# A minibinder against a DUF2795 domain-containing protein from Haloferacales

Target sequence: MTEEIKLSRLETELETPSYPADREDLSRTYAGTTVLYADGEEDLGELIDRVPQSTFEDPEDLFLAVQNALPIEAVGEPGQSDGDA

Starting binder sequence: SAAEVRAALRDPAVAARFRPIFERALAALKASKEELSRFLEQISDEDLEYMDVFVQQLAEEIPSESEEAPYTKHVLIQVKSQRRLQRRERRRAQ

Structure prediction before any mutation:
């Protein structure tokens, strides 16, 4: 089942696995989960697969690595939401 | 601690030390993520702790629609990443 996660919710979602964890296991866990950001979307498993770290101590460790892998504009602070449109 | 750093940064002389470091980090990031990473590797653990708080405060103050907001946020992300790496290396050295 494919899930979609807004970037603003990503940190909380990354708390679900047990840590420490390996990149390969996390990539498999999140395969099929889509991260949504302003200018696009990417599979979270694929995002995790391309970060340089091979192990992660805790959810913040993974969250920072994933944010670093995204385009700079994707992690910009959301403005006042224009979620209507 | 973060509370002690926030208290110290209320002193304008202390805050003034970190403004140019942030501006150099920002200039490095505008060149590339890799340039920012290399710049931050040269910064001491203590200064990175101050940068974490200083840049966090800037990110909270900057209007979210500003073109600089994503760059300020990314500097903060890499400061936090570098701090975690340095803490991890310290634990292993013990």
């Amino acid at each position: 089942m494919t899930e979609e996660i807004k970037l603003s919710r990503l940190e909380t979602e990354l708390e679900t696995p047990s840590y420490p964890a390996d990149r390969e296991d996390l990539s498999r866990t999140y395969a099929g989960t889509t991260v949504l950001y302003a200018d696009g979307e990417e599979d979270l498993g694929e995002l995790i697969d391309r970060v340089p770290q091979s192990t992660f101590e805790d959810p913040e460790d993974l969250f920072l690595a994933v944010q670093n892998a995204l385009p700079i504009e994707a992690v910009g602070e959301p403005g006042q939401s224009d979620g209507d449109a | 601690s973060a509370a002690e750093v926030r208290a110290a940064l209320r002193d304008p002389a202390v805050a003034a030390r970190f403004r140019p470091i942030f501006e150099r980090a920002l200039a490095a990031l505008k060149a590339s993520k890799e340039e920012l990473s290399r710049f931050l590797e040269q910064i001491s653990d203590e200064d990175l702790e101050y940068m974490d708080v200083f840049v966090q405060q800037l990110a909270e103050e900057i209007p979210s629609e500003s073109e600089e907001a994503p760059y300020t946020k990314h500097v903060l992300i890499q400061v936090k990443s570098q701090r975690r790496l340095q803490r991890r290396e310290r634990r292993r050295a013990q």

Every structure described here, and every gain, loss or lack of change in binding, is a computed estimate rather than a measurement.

## Nonpolar contacts and charge pairs

The first candidate carried Leu29→Glu in helix 2 of the binder, where leucine had rested against the target's Ile72. According to the model, the substitution likely diminished binding severely. No reliable placement of the binder emerged, possibly because a carboxylate was a poor partner for a hydrocarbon side chain. The starting design remained the incumbent, the best design so far.

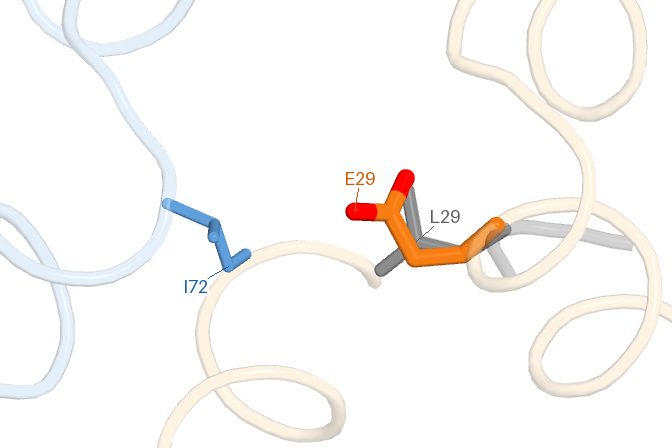
Leu29→Glu beside the target's Ile72, with the old side chain in gray, the new one in orange and target residues in blue. Dashes in these pictures mark polar contacts in a single prediction; the description keeps to bonds found in a majority of the models.

Arg88→Glu reversed a charge in binder helix 5, where arginine had formed salt bridges with the target's Glu57 and Asp61. Modelled in complex, this variant was seemingly a weaker binder. Glu88 lay close to the like charge of Glu57, and the binder's Arg91 also lost its bridge to that residue. Repulsion had probably replaced attraction.

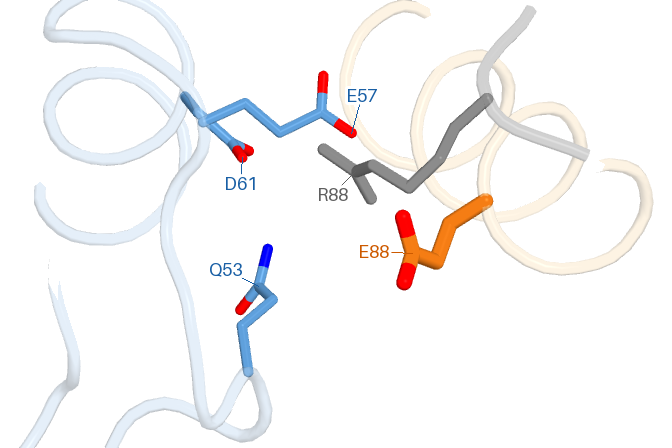
Arg88→Glu with the target's Gln53, Glu57 and Asp61.

Ser81→Trp enlarged a helix 5 residue that had only grazed the target's Leu64. The change was predicted to hurt binding badly. Tryptophan reached the target's Pro52, Gln53 and Asn68, with a hydrogen bond to Gln53, and the binder's Ile77 also met Asn68. However, the binder's Arg84 lost its bridge to the target's Glu57. The ring may have been too bulky to fit without disturbing its neighbours.

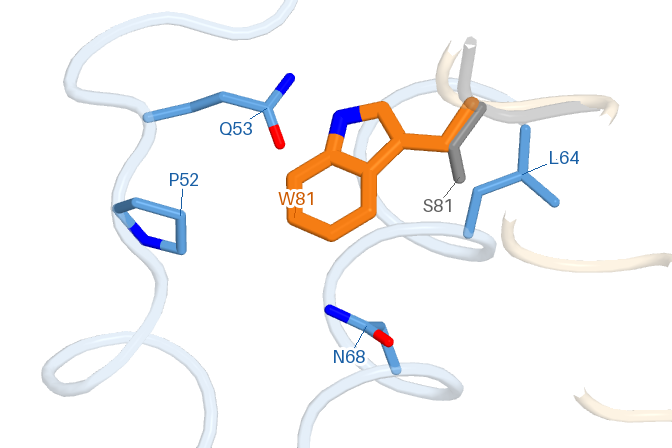
Ser81→Trp with the target's Pro52, Gln53, Leu64 and Asn68.

Ile77→Leu exchanged isomers at a helix 5 position lying against the target's Gln67 and Val75. In the computed complex, this was a strongly affinity-reducing change. Leucine kept both partners, although the bridge from binder Arg84 to target Glu57 disappeared. The contacts hardly explained so large an effect, but isoleucine's branching near the backbone may have mattered to the fit.

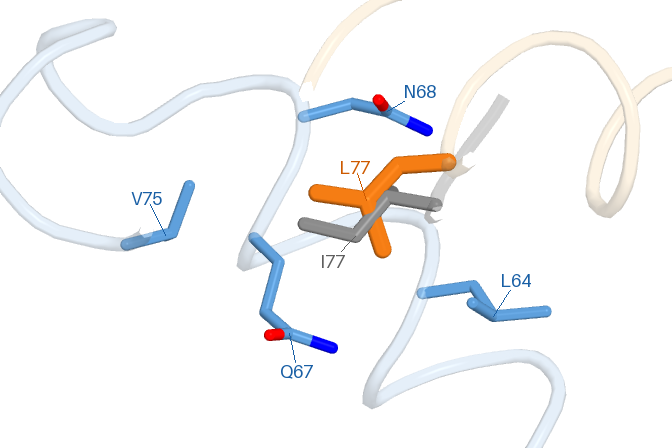
Ile77→Leu with the target's Leu64, Gln67, Asn68 and Val75.

## Around the target's Ile72 and Leu64

Leu29→Ile made the opposite exchange at the binder's helix 2 contact with target Ile72. It seemed to leave predicted affinity about where it was. Isoleucine preserved that contact, while the binder's Ser64 and Ile77 gained contacts with the target's Pro78 and Asn68, respectively. Either aliphatic shape apparently served here, and the incumbent was retained.

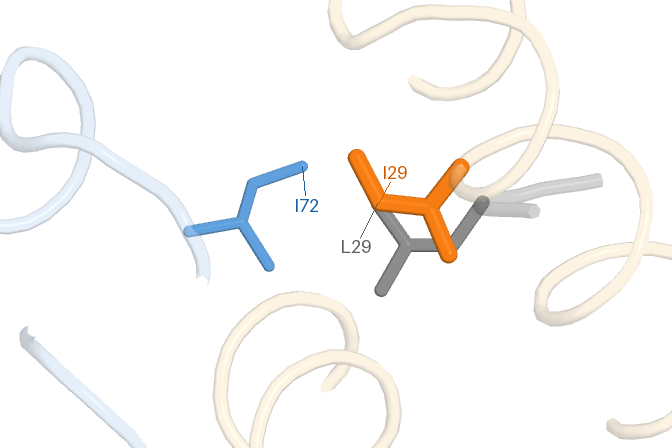
Leu29→Ile beside the target's Ile72.

Lys33→Arg altered a residue in binder helix 3 that had hydrogen-bonded to the backbone of target Asn68 and Leu70 while leaning on Ile72. The model indicated that binding was likely diminished. Arginine kept the hydrogen bonds but lost the Ile72 contact. Its broad guanidinium group perhaps could not serve both roles as lysine's slender chain and compact amine had.

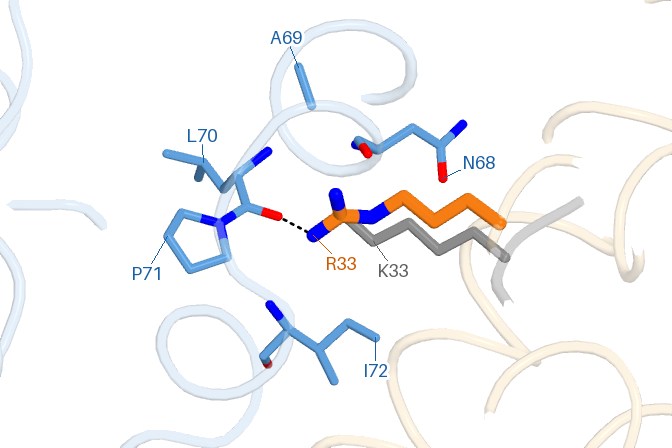
Lys33→Arg with the target's Asn68, Leu70 and Ile72.

Lys80→Asp placed a short acid in binder helix 5, where lysine had lain against the target's Leu64. The modelled variant appeared to be a far weaker binder. Asp80 made no lasting contact, and the pose shifted. The binder's Lys33 traded the backbone of target Asn68 for that of Ala69, and both it and binder Pro70 left Ile72. New contacts from binder Ser37 to target Asn68 and from binder His74 to target Leu70 did not compensate. Aspartate probably lacked the reach to cover Leu64 and brought an unfavorable charge to an acidic target.

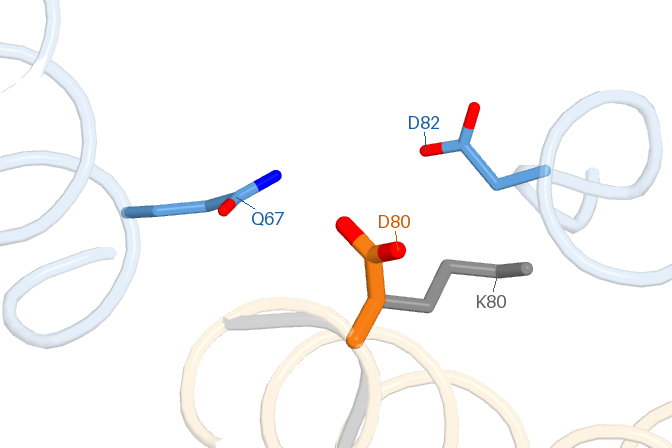
Lys80→Asp with the target's Gln67 and Asp82, the old binder superimposed on the new pose.

Leu29→Arg put a positive charge in place of the binder leucine touching target Ile72. This change was computed to hurt binding. Arginine only brushed Ile72, and the binder's Lys33 lost both that residue and its hydrogen bond to target Leu70. The binder's His74 and Ile77 picked up the target's Val75 and Asn68, to no net benefit. With both charges disfavored and isoleucine tolerated, position 29 appeared to need a nonpolar side chain.

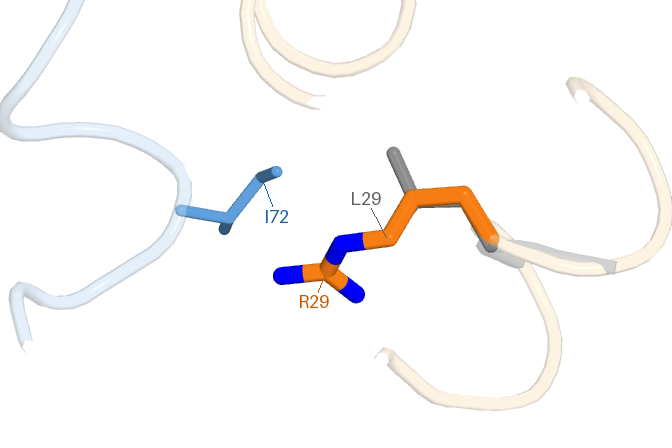
Leu29→Arg beside the target's Ile72.

Lys33→Tyr replaced the binder lysine that had linked the target's Asn68 and Leu70 backbone with Ile72. For the modelled complex, this was a sharply affinity-reducing change, and the binder's position became uncertain. A rigid, uncharged ring presumably could not reproduce lysine's hydrogen bonds. Together with the arginine result, this suggested a site sensitive to both shape and chemistry.

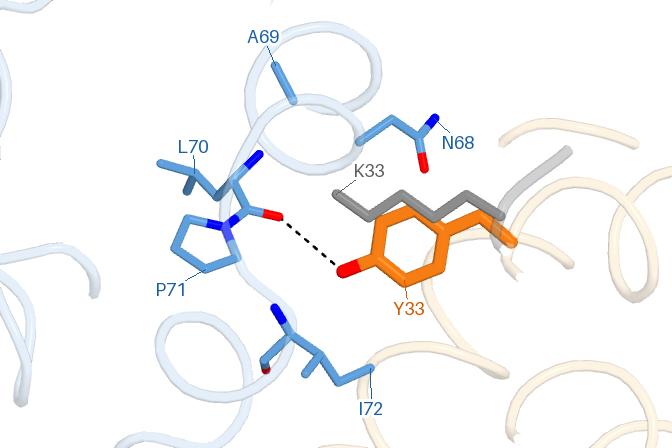
Lys33→Tyr with the target's Asn68, Leu70 and Ile72.

## Along binder helix 5

Pro70→Val opened the ring of a binder residue that had nestled against the target's Ile72, Glu73 and Gly76. Predicted affinity appeared to end up lower. Valine held only Ile72, suggesting that proline's compact ring, and perhaps its constraint on the backbone, allowed a closer approach to the target helix.

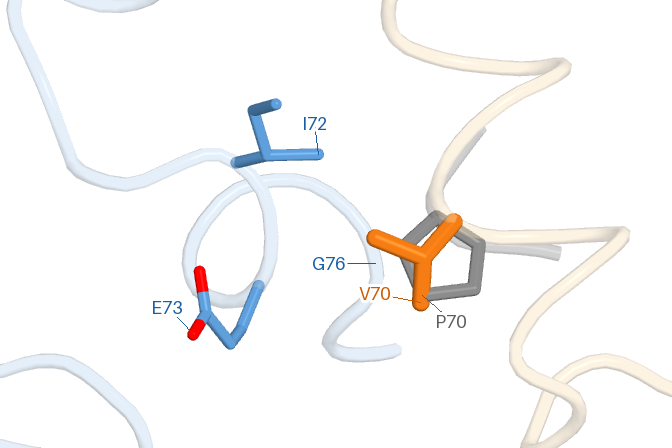
Pro70→Val with the target's Ile72, Glu73 and Gly76.

Ile77→Trp introduced a large aromatic group where the binder's isoleucine had met target Gln67 and Val75. By the model's account, it likely weakened binding greatly, and no dependable complex was obtained. Since leucine had also fared badly, this site seemed to select for a particular shape, with hydrophobicity alone being insufficient.

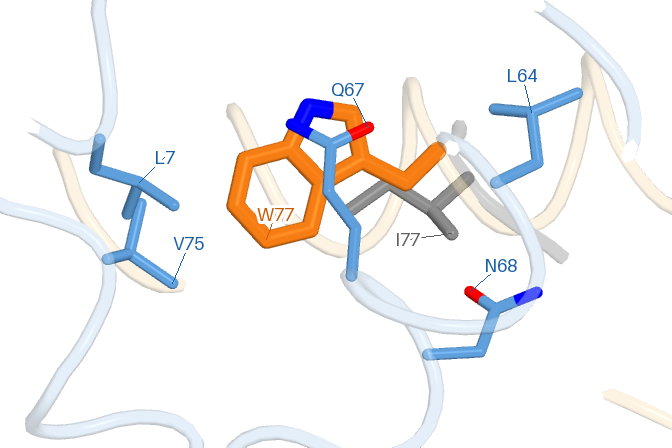
Ile77→Trp with the target's Leu64, Gln67, Asn68 and Val75.

Arg88→Leu removed the binder charge that had paired with target Glu57 and Asp61. In the model, the variant looked like a much weaker binder. Leucine still touched Glu57 but could form no salt bridge, and the binder's Arg84 lost its own bridge to Glu57, although binder Ile77 gained target Asn68. Both replacements at position 88 pointed to a need for positive charge. The contacts did not explain why leucine fared worse than glutamate.

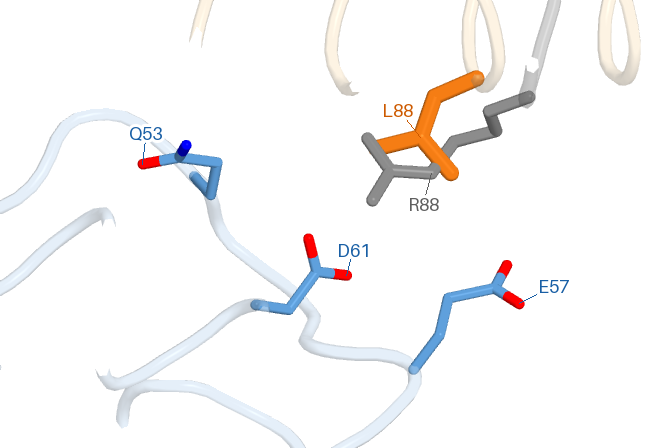
Arg88→Leu with the target's Gln53, Glu57 and Asp61.

Ser81→Leu put a medium-sized aliphatic group where the binder's serine had scarcely reached target Leu64. The change was predicted to help binding. Leucine settled against the target's Leu64 and Asn68, the binder's Ile77 gained those same partners, and binder Arg84 added contact with target Glu60. Leucine probably filled space that serine had left empty, without costing a salt bridge as tryptophan had. This candidate became the incumbent, and Leu81 was carried forward.

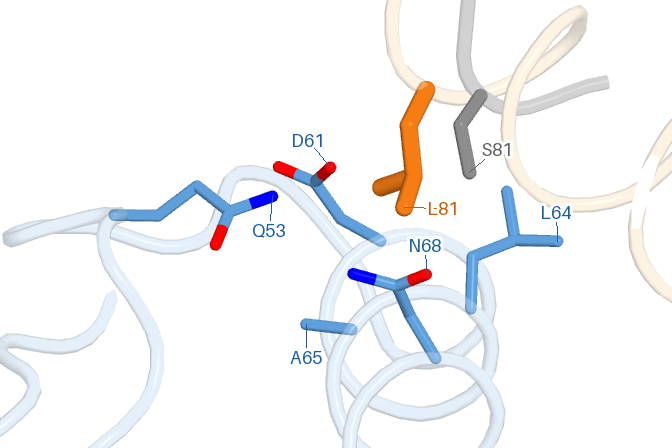
Ser81→Leu with the target's Asp61, Leu64, Ala65 and Asn68.

## The acidic patch and Asn68 of the target

Arg84→Phe, made in the new incumbent, replaced a helix 5 arginine that had bridged to the target's Glu57, Asp58, Glu60 and Asp61. In the calculation, this was a severely affinity-reducing change. The binder could no longer be placed with any certainty, plausibly because a neutral ring left the clustered carboxylates without their main counter-charge.

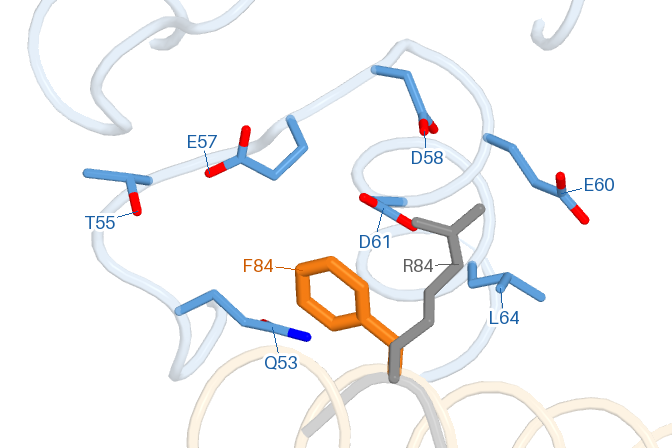
Arg84→Phe with the target's Glu57, Asp58, Glu60 and Asp61.

His74→Gln changed a binder helix 5 residue that had hydrogen-bonded to target Asn68 and pressed against both Asn68 and Ile72. It appeared to leave predicted affinity higher. Glutamine kept the hydrogen bond and the Ile72 contact but no longer pressed against Asn68. A flexible amide may have made that bond more comfortably than a rigid ring, although the contacts alone did not account for the gain. The candidate, bearing both Gln74 and Leu81, became the incumbent.

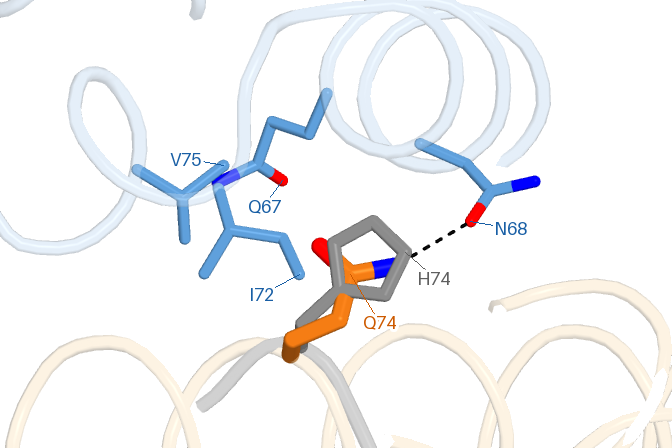
His74→Gln with the target's Gln67, Asn68, Ile72 and Val75.

Arg84→Leu put an aliphatic side chain in place of the binder arginine serving the target's Glu57, Asp58, Glu60 and Asp61. The model suggested that binding was likely much diminished. Leucine touched only Asp61, and a new hydrogen bond from binder Arg88 to the backbone of target Thr55 did not offset the lost bridges. As with phenylalanine, nonpolar contact seemed to be no substitute for charge.

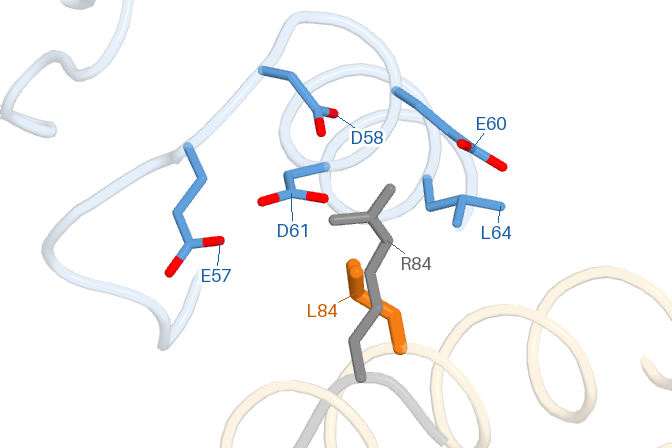
Arg84→Leu with the target's Glu57, Asp58, Glu60, Asp61 and Leu64.

## The edge of the interface

Gln56→Lys added a charge in binder helix 4, where glutamine had made no persistent contact with the target. Modelled in complex, the variant was seemingly no different as a binder. Lysine only skimmed the target's Asp82 and Gly83, near the end of the chain, where a loose and probably solvent-exposed encounter would contribute little. The substitution was not kept.

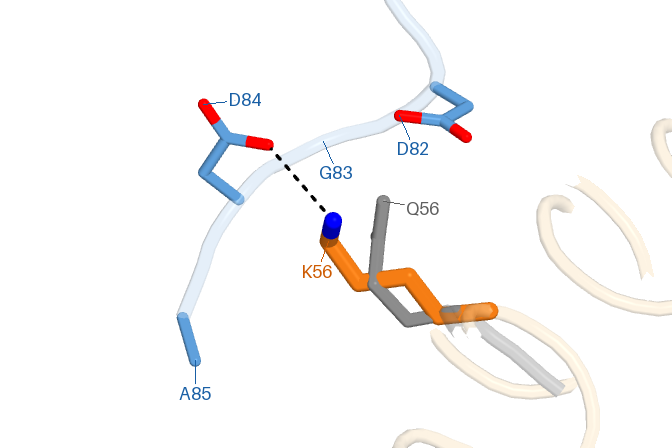
Gln56→Lys with the target's Asp82, Gly83, Asp84 and Ala85.

## The complex as a whole

The best design overall was His74→Gln/Ser81→Leu. It was predicted to bind far better than the starting design, and its interface was modelled with confidence.

Final binder sequence: SAAEVRAALRDPAVAARFRPIFERALAALKASKEELSRFLEQISDEDLEYMDVFVQQLAEEIPSESEEAPYTKQVLIQVKLQRRLQRRERRRAQ

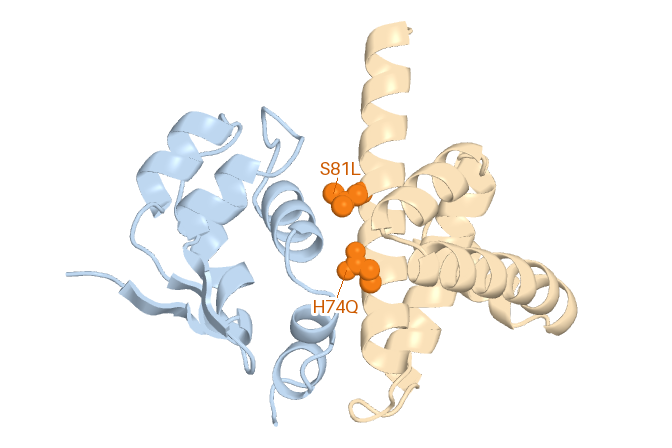
The final complex, with the target in pale blue, the binder in pale orange and the side chains that differ from the start as orange spheres.

The predictions favored a binder whose helix 5 presented positive charge to the target's acidic patch of Glu57, Asp58, Glu60 and Asp61. The binder's Arg84 and Arg88 carried this interaction, with Arg91 also pairing with Glu57. Nonpolar replacements at either 84 or 88 were heavily penalized, and an acid at 88 was also disfavored.

Beside that patch, the target's Leu64, Gln67, Asn68 and Val75 called for closely fitted side chains. The model preferred isoleucine at binder position 77 over leucine or tryptophan, leucine at 81 over serine or tryptophan, and lysine at 80 over aspartate. At 74, glutamine was favored over histidine as a hydrogen-bonding partner for target Asn68.

The target's Ile72 was best covered by leucine or isoleucine at binder position 29, proline at 70 and lysine at 33, which also bonded to the target backbone. The binder's Tyr71 touched Ile72 too, and its Lys73 hydrogen-bonded to target Ser81, but neither was varied. Overall, the predictions argued against charge at 29, against aromatic bulk at 33, 77 and 81, and against assuming that a chemically similar residue would fit the same space.